# Stepwise mutation of a nanobody against a Coriobacteriales methyltransferase

The target is methylated-DNA--protein-cysteine methyltransferase from Coriobacteriales.

Target sequence: MMYSTYEPTLIAPLVLGSEDGTSLCACQFTSGRDAAKFCWDGAERSDQAPVFCQARSWLDRYFAGEAPDPTRLCLAPRGTTFQQAVWEALLTIPYGQTVTYGWVARRVSDMRGSRTSPRAVGGAVGANPIGIIVPCHRVVGADGSLTGFGGGIKAKVALLEHEGVALTGLTVPTRGTAL

Starting nanobody sequence: QVQLVESGGGLVQAGGSLRLSCAASGLTFGLYAMAWFRRAPGKEREFVAAITLAFGTTYYADSVKGRFTISRDHAKNTVSLQMNSLRPEDTAVYYCAATRKLDYRRLGLPDFYDYWGQGTRVTVSA

A model of the two together, with the target as the first chain:
């Protein structure tokens, strides 16, 4: 396991992870619950690995206000076939838009040919190892709730505002949330 | 909106290798998968291999498993098909295809794909 970091001005630093130096398996928030999501013990820092140079370049464009195509990165998140289907569905959410967990559940059901629920999907969305690039921050509750984000509510709001999402009609919790 | 251009076809002896490439250009955001199909003389179009563009999951027709490898160069937005241990029955026009539809069950179906290249000819001599 190799790692590097990315330090944007908008949010807390990110940890970038790769198993092979050519595919990205993690982009982890250092804020919220995700700060403890993956243990980097025994990982080698490798700032010059091609995968991390590519990921930082992608993130530079994103934080500069562009909408770079995440599939131009070699992404290899670890997970079950169900989790992978959910994360693929997330990649179809356009920059600057939000969807509900119900919307994601319908998309996953269509792509797999079997029914799933917003609750089952919510677990997989929360398990997303490649934050921002796989845009789990674009998923909101049916009532507009911004809860359930592993990087913390402040990071979610910052990312959505950065993308030009109107926050009217979305609910910002006044108490600490689990995600 | 999406243009697909194949290259790398040619004549090769049985047992040999070829590498096909497909370059995608235009409005490529939101493409879900790219695939190779082939049409041999007098036969229907046949699925060869597919790759998802999100995470690079690959799918192969049974007839090519272990001999063909589909891969993607993310920087160049190209999909390649490495064809090893070629046989005369691999002789065909090979087409690159792409789709925006999300459905794992339909990756092998020609009607699933919205965009098609012009094809590149592969001839495998005995």
């Amino acid at each position: 396991m190799m790692y590097s970091t990315y330090e944007p001005t908008l949010i807390a630093p990110l940890v970038l992870g790769s198993e092979d130096g050519t595919s990205l398996c993690a982009c982890q928030f250092t804020s919220g619950r995700d700060a403890a999501k993956f243990c980097w013990d025994g990982a080698e820092r490798s700032d010059q690995a091609p995968v991390f140079c590519q990921a930082r370049s992608w993130l530079d464009r994103y934080f500069a206000g562009e909408a770079p195509d995440p599939t131009r990165l070699c992404l290899a998140p670890r997970g079950t076939t169900f989790q992978q289907a959910v994360w693929e569905a997330l990649l179809t959410i356009p920059y600057g838009q939000t969807v509900t967990y119900g919307w994601v559940a319908r998309r996953v059901s269509d792509m797999r040919g079997s029914r799933t629920s917003p609750r089952a999907v919510g677990g997989a969305v929360g398990a997303n190892p490649i934050g921002i690039i796989v845009p789990c921050h674009r998923v909101v509750g049916a009532d507009g709730s911004l809860t359930g984000f592993g990087g913390g509510i402040k990071a979610k709001v910052a990312l959505l505002e950065h993308e030009g999402v109107a926050l009217t009609g979305l609910t910002v919790p006044t108490r600490g949330t689990a995600l | 909106q999406v243009q697909l251009v194949e290259s790398g076809g040619g004549l090769v002896q049985a047992g040999g290798s070829l590498r096909l490439s497909c370059a995608a250009s235009g409005l490529t955001f939101g493409l879900y998968a790219m695939a190779w199909f082939r049409r041999a003389p007098g036969k229907e179009r046949e699925f060869v291999a597919a790759i998802t563009l999100a995470f690079g999951t690959t799918y192969y027709a049974d007839s090519v498993k272990g001999r063909f490898t589909i891969s993607r160069d993310h920087a160049k937005n190209t999909v390649s098909l490495q064809m090893n241990s070629l046989r005369p029955e691999d002789t065909a026009v090979y087409y690159c295809a792409a789709t925006r539809k999300l459905d794992y069950r339909r990756l092998g179906l020609p009607d699933f794909y919205d965009y098609w290249g012009q094809g590149t000819r592969v001839t495998v001599s005995a």

All structures and binding changes described here are computed predictions, not measurements.

## Step 1. Leu102Phe

With Leu102Phe in the binder, predicted binding comes out about equal to that of the starting design. In CDR3, Leu102 rests against target Ala89, Thr92, Arg107 and Met111. Phenylalanine keeps these neighbours, reaches target Glu88 and adds a backbone hydrogen bond with Met111. Binder Tyr104, however, loses its hydrogen bond to Glu88, which may offset the gains. The starting design remains the current lead.

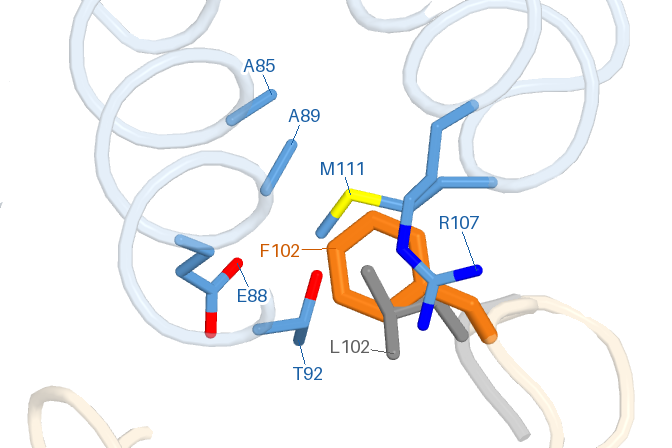
Leu102Phe, with the old side chain in gray, the new one in orange, and target residues including Glu88, Thr92 and Met111 in blue. Each close-up shows one of several predicted models, with close polar atoms joined by dashes; the text follows the consensus of the predictions, so the two can differ.

## Step 2. Phe29Asn + Tyr32Gln + Ala54Val

For Phe29Asn + Tyr32Gln + Ala54Val, modelled binding deteriorates sharply relative to the current lead. Beforehand, Phe29 in CDR1 lies against target Asp69, Tyr32 grazes target Glu88 and Met111, and Ala54 in CDR2 abuts the same Glu88. The variant cannot be placed reliably on the target, and the loss cannot be assigned to any one mutation. None is kept.

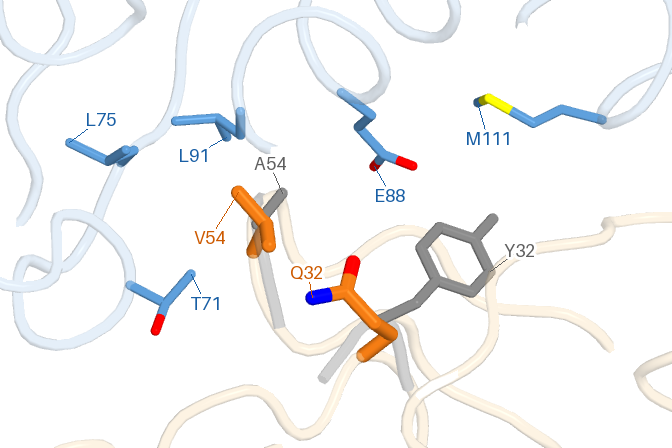
Ala54Val and Tyr32Gln with target Glu88, Leu91 and Met111.

## Step 3. Phe29Asn

Phe29Asn alone is predicted to give a better binder than the current lead. Asparagine preserves the contact with target Asp69, while binder His74 stops packing against target Arg72. A small polar amide plausibly suits an acidic neighbour better than a phenyl ring does, although no new hydrogen bond appears. The mutation is carried forward, and its result suggests that Tyr32Gln, Ala54Val or both drive the loss in step 2.

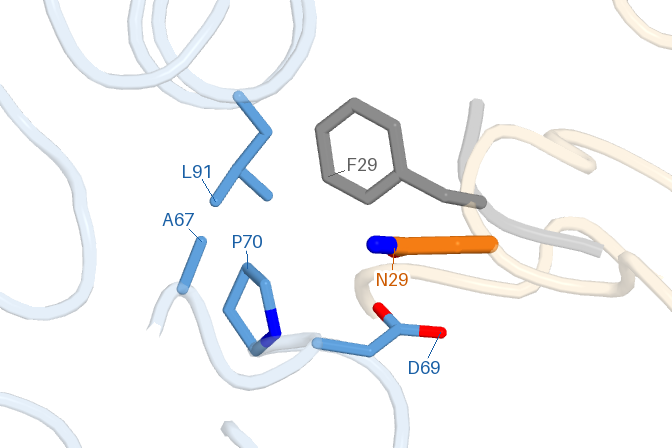
Phe29Asn with target Ala67, Asp69 and Pro70.

## Step 4. Asp103Met

With Asp103Met, computed binding goes down steeply. Asp103 in CDR3 only brushes target Asp110 and Met111, yet the methionine variant has no dependable bound arrangement. Such marginal contacts do not explain the result. The current lead stands.

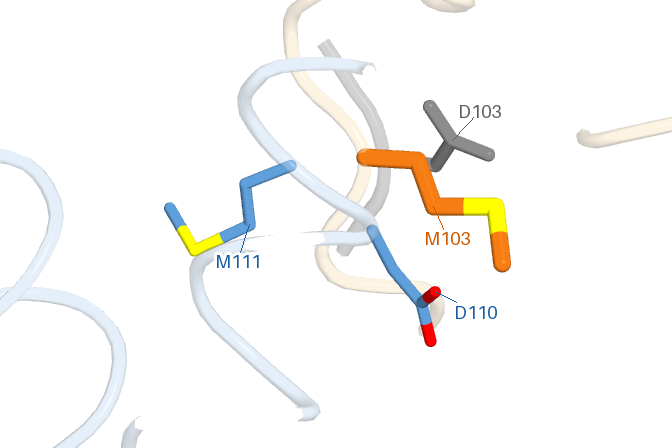
Asp103Met with target Asp110 and Met111.

## Step 5. Tyr32His + Leu102Tyr + Arg105Thr

The predicted effect of Tyr32His + Leu102Tyr + Arg105Thr is strongly unfavorable for binding. In the current lead, Tyr32 contacts target Thr92, and Leu102 contacts target Glu88 and Met111. Binder Arg105, in CDR3, hydrogen-bonds to the backbone of target Asp110 and lies along Arg112 and Gly113. The variant's position is uncertain, and the individual effects cannot be separated. The set is discarded.

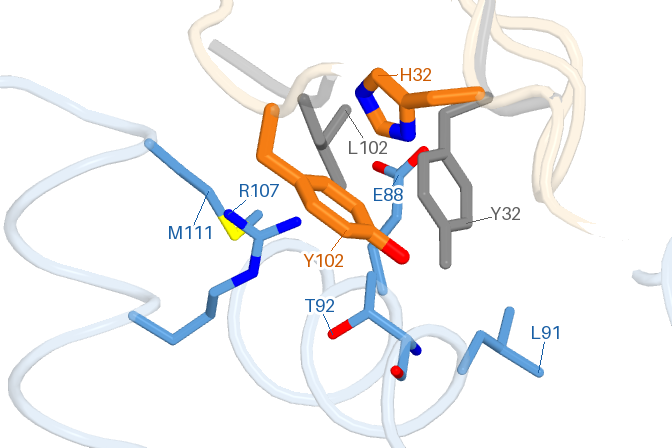
Leu102Tyr and Tyr32His, laid onto the earlier design's pose, with target Glu88, Thr92, Arg107 and Met111.

## Step 6. Tyr104Phe

The Tyr104Phe mutant is expected to bind far less avidly than the current lead. Tyr104 in CDR3 nestles among target Ala85, Glu88, Met111 and Arg112, with a hydrogen bond to Glu88 and a backbone-to-backbone one to Met111. Phenylalanine lacks only the hydroxyl, yet no reliable complex emerges. This implicates the bond to Glu88 as an anchor, and tyrosine stays.

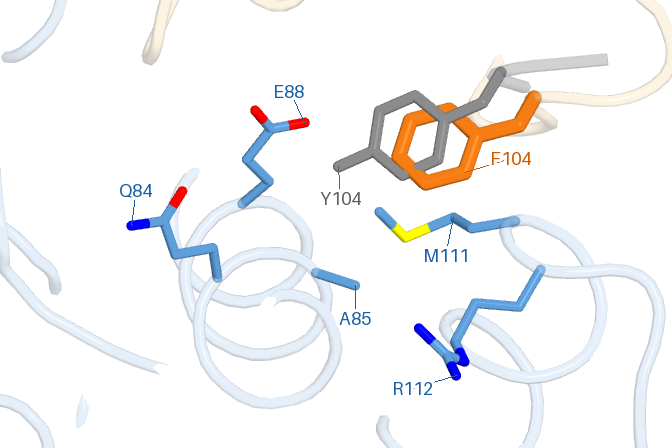
Tyr104Phe with target Ala85, Glu88, Met111 and Arg112.

## Step 7. Asp103Gly

With Asp103Gly, predicted binding comes out much weaker than for the current lead. Again only faint contacts with target Asp110 and Met111 are at stake, and again the variant lacks a well-defined placement. The effect may be indirect, perhaps through the shape of CDR3. Glycine is not adopted.

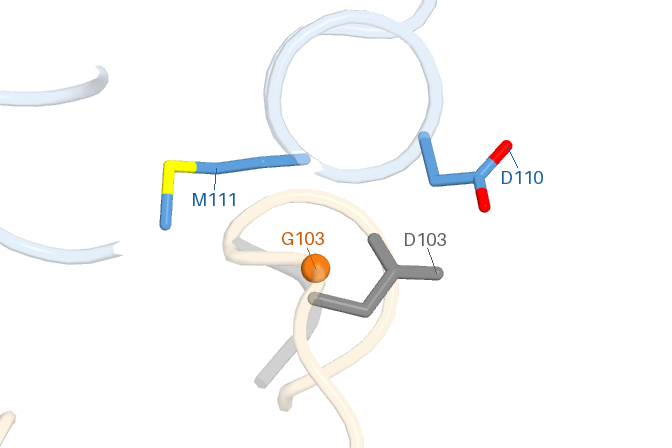
Asp103Gly with target Asp110 and Met111.

## Step 8. Tyr104Val

For Tyr104Val, modelled binding deteriorates severely relative to the current lead. Valine has neither the hydroxyl that bonds to target Glu88 nor the ring that spans target Ala85, Met111 and Arg112, and the variant cannot be positioned with confidence. Together with step 6, this suggests that hydrophobicity alone is insufficient here. Tyrosine is retained.

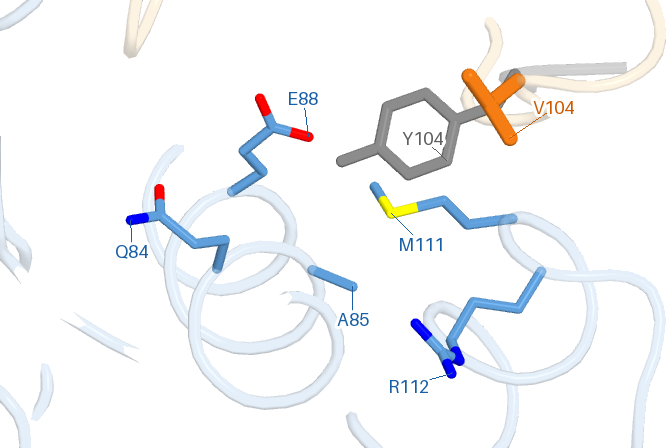
Tyr104Val with target Ala85, Glu88, Met111 and Arg112.

## Step 9. Thr52Arg

Thr52Arg is predicted to yield a better binder than the current lead. Thr52 in CDR2 scarcely reaches target Glu88, whereas the longer, positively charged arginine forms a salt bridge with this helix residue, the probable source of the gain.

Elsewhere, binder Tyr32 gains a hydrogen bond to target Arg107, and binder His74 regains its packing against target Arg72. Binder Tyr104 loses its backbone bond with target Met111, and both it and binder Arg105 draw away from target Arg112. The variant becomes the current lead.

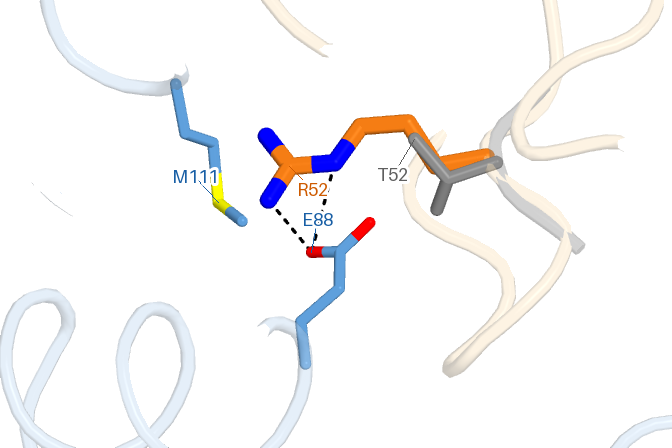
Thr52Arg with target Glu88 and Met111.

## Step 10. Asp103Tyr

With Asp103Tyr, computed binding falls markedly. Tyrosine turns a glancing contact with target Asp110 into close packing, and binder Arg52 and Tyr104 settle against target Glu88 and Arg112, respectively. However, binder Tyr32 loses both its contact with target Thr92 and its hydrogen bond to target Arg107, while binder Arg105 leaves target Gly113. These losses may outweigh the added packing. The current lead is unchanged.

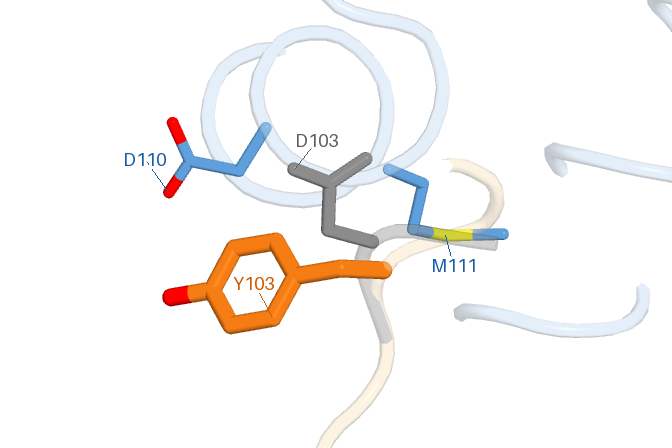
Asp103Tyr with target Asp110 and Met111.

## Step 11. Tyr32Leu + Lys101Glu + Asp103Met

The predicted effect of Tyr32Leu + Lys101Glu + Asp103Met is favorable for binding. Leu32 keeps the contact with target Thr92 but gives up the hydrogen bond to target Arg107. CDR3 position 101 makes no persistent contact before or after, and Met103, like aspartate, merely skims target Asp110 and Met111.

The neighbours do shift. Binder Leu102 trades target Arg107 for Glu88, while binder Tyr104 gains packing against target Ala85 and recovers its backbone bond with target Met111. CDR3 may therefore be better seated, though no single mutation can be credited. Asp103Met is strongly harmful alone in step 4, so its effect appears to depend on the surrounding sequence, which now also includes Arg52. All three mutations enter the current lead.

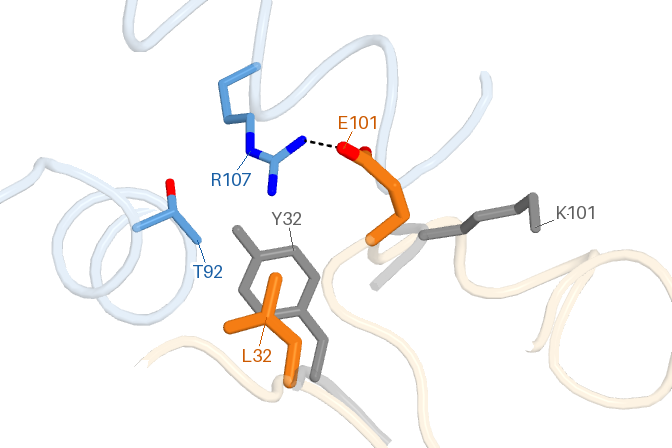
Tyr32Leu and Lys101Glu with target Thr92 and Arg107.

## Step 12. Arg105Thr

The Arg105Thr mutant is expected to bind less avidly than the current lead. Arginine lies against target Gly113, whereas threonine only grazes Met111, Arg112 and Gly113, probably for lack of reach. Binder Tyr104 also loses packing against target Ala85 and Arg112, and binder Leu102 moves from target Glu88 back to Arg107. Arginine is kept.

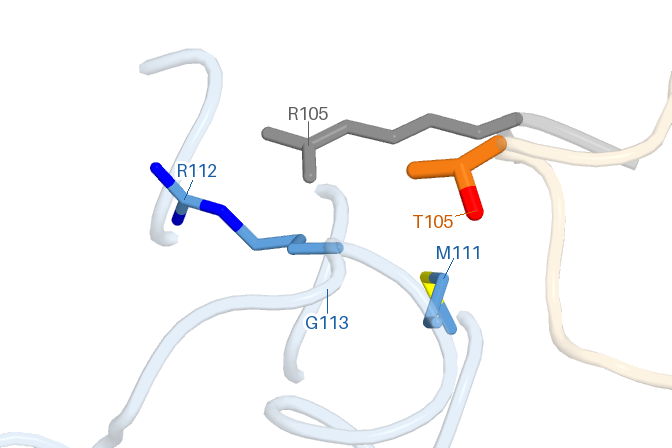
Arg105Thr with target Met111, Arg112 and Gly113.

## Step 13. Glu101Asp + Tyr104Lys + Arg105His

With Glu101Asp + Tyr104Lys + Arg105His, predicted binding comes out far weaker than for the current lead. Position 101 still has no stable partner, and His105 loses arginine's contact with target Gly113. Despite its charge, Lys104 does not pair with target Glu88 and retains only a slight touch on target Met111. Removal of the tyrosine is a likely contributor, given steps 6 and 8, but is not isolated here. The set is dropped.

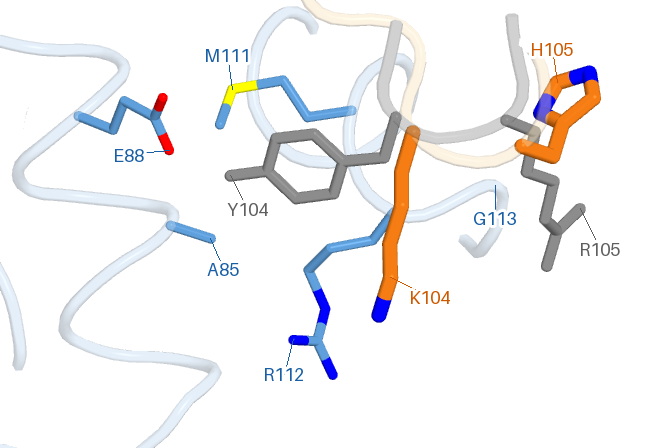
Tyr104Lys and Arg105His with target Glu88, Met111, Arg112 and Gly113.

## Step 14. Phe55Ile

For Phe55Ile, modelled binding deteriorates greatly relative to the current lead. Phe55 in CDR2 occupies a largely hydrophobic patch formed by target Leu75, Pro77, Gln84, Trp87, Glu88 and Leu91. The isoleucine variant has no trustworthy placement, possibly because a smaller, branched side chain cannot cover this surface as a flat ring does. Phenylalanine remains.

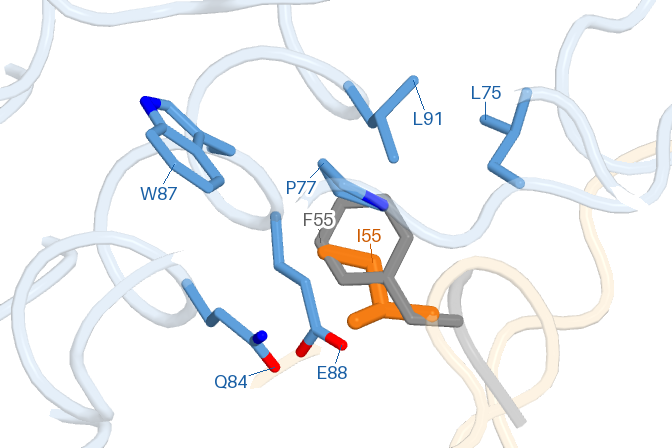
Phe55Ile with target Leu75, Pro77, Trp87 and Leu91.

## Step 15. Arg52Asn + Ala54Thr + Arg105Gln

Arg52Asn + Ala54Thr + Arg105Gln is predicted to give a much poorer binder than the current lead. Asn52 replaces the salt bridge to target Glu88 with a hydrogen bond, and Thr54 adds another while keeping alanine's packing there. Gln105 exchanges contact with target Gly113 for a bond to the backbone of target Arg112.

Meanwhile, binder Asn29 and Leu32 leave target Asp69 and Thr92, and binder Arg72 loses its bond to the backbone of target Thr71. The new hydrogen bonds apparently do not compensate for these losses, and the set is rejected.

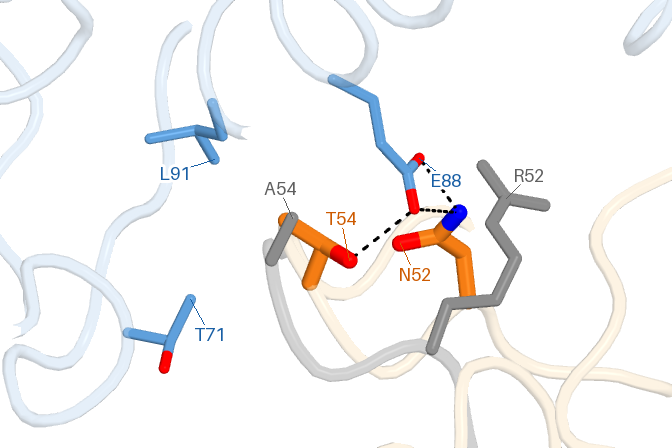
Ala54Thr and Arg52Asn with target Thr71, Glu88 and Leu91.

## Final design and target preferences

The best design is that of step 11, carrying Phe29Asn + Tyr32Leu + Thr52Arg + Lys101Glu + Asp103Met. Its predicted binding is far better than that of the starting nanobody, and its interface is modelled with confidence.

Final sequence: QVQLVESGGGLVQAGGSLRLSCAASGLTNGLLAMAWFRRAPGKEREFVAAIRLAFGTTYYADSVKGRFTISRDHAKNTVSLQMNSLRPEDTAVYYCAATRELMYRRLGLPDFYDYWGQGTRVTVSA

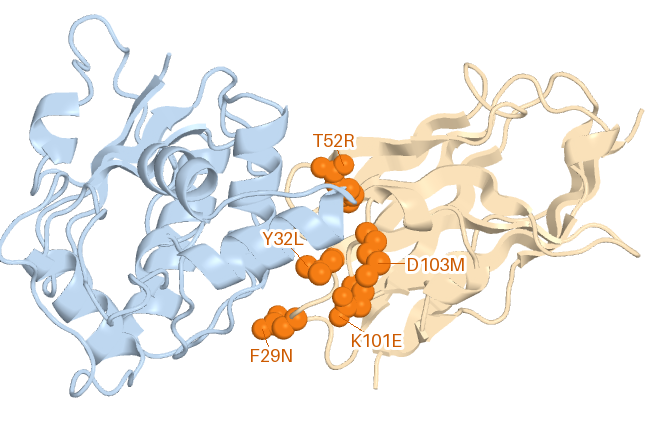
The final complex, with the target in pale blue, the binder in pale orange and the side chains that differ from the start as orange spheres.

The predictions favor a binder organized around target Glu88, with a long cationic side chain at binder position 52 and a hydrogen-bonding tyrosine at 104. They also favor an aromatic ring at 55 for the hydrophobic patch, a small polar residue at 29 beside target Asp69, and arginine at 105 reaching target Gly113. Binder Leu32, Ala54 and Leu102 supply nonpolar packing, while framework Arg72, His74, Ala75 and Asn77, never mutated here, engage the target from Thr71 to Cys74.

The predictions disfavor replacing binder Tyr104, even with phenylalanine, exchanging Phe55 for isoleucine, or shortening Arg105. Position 103 also calls for caution despite its slight contacts: every lone mutation tried there fares badly, and methionine is accommodated only alongside other changes.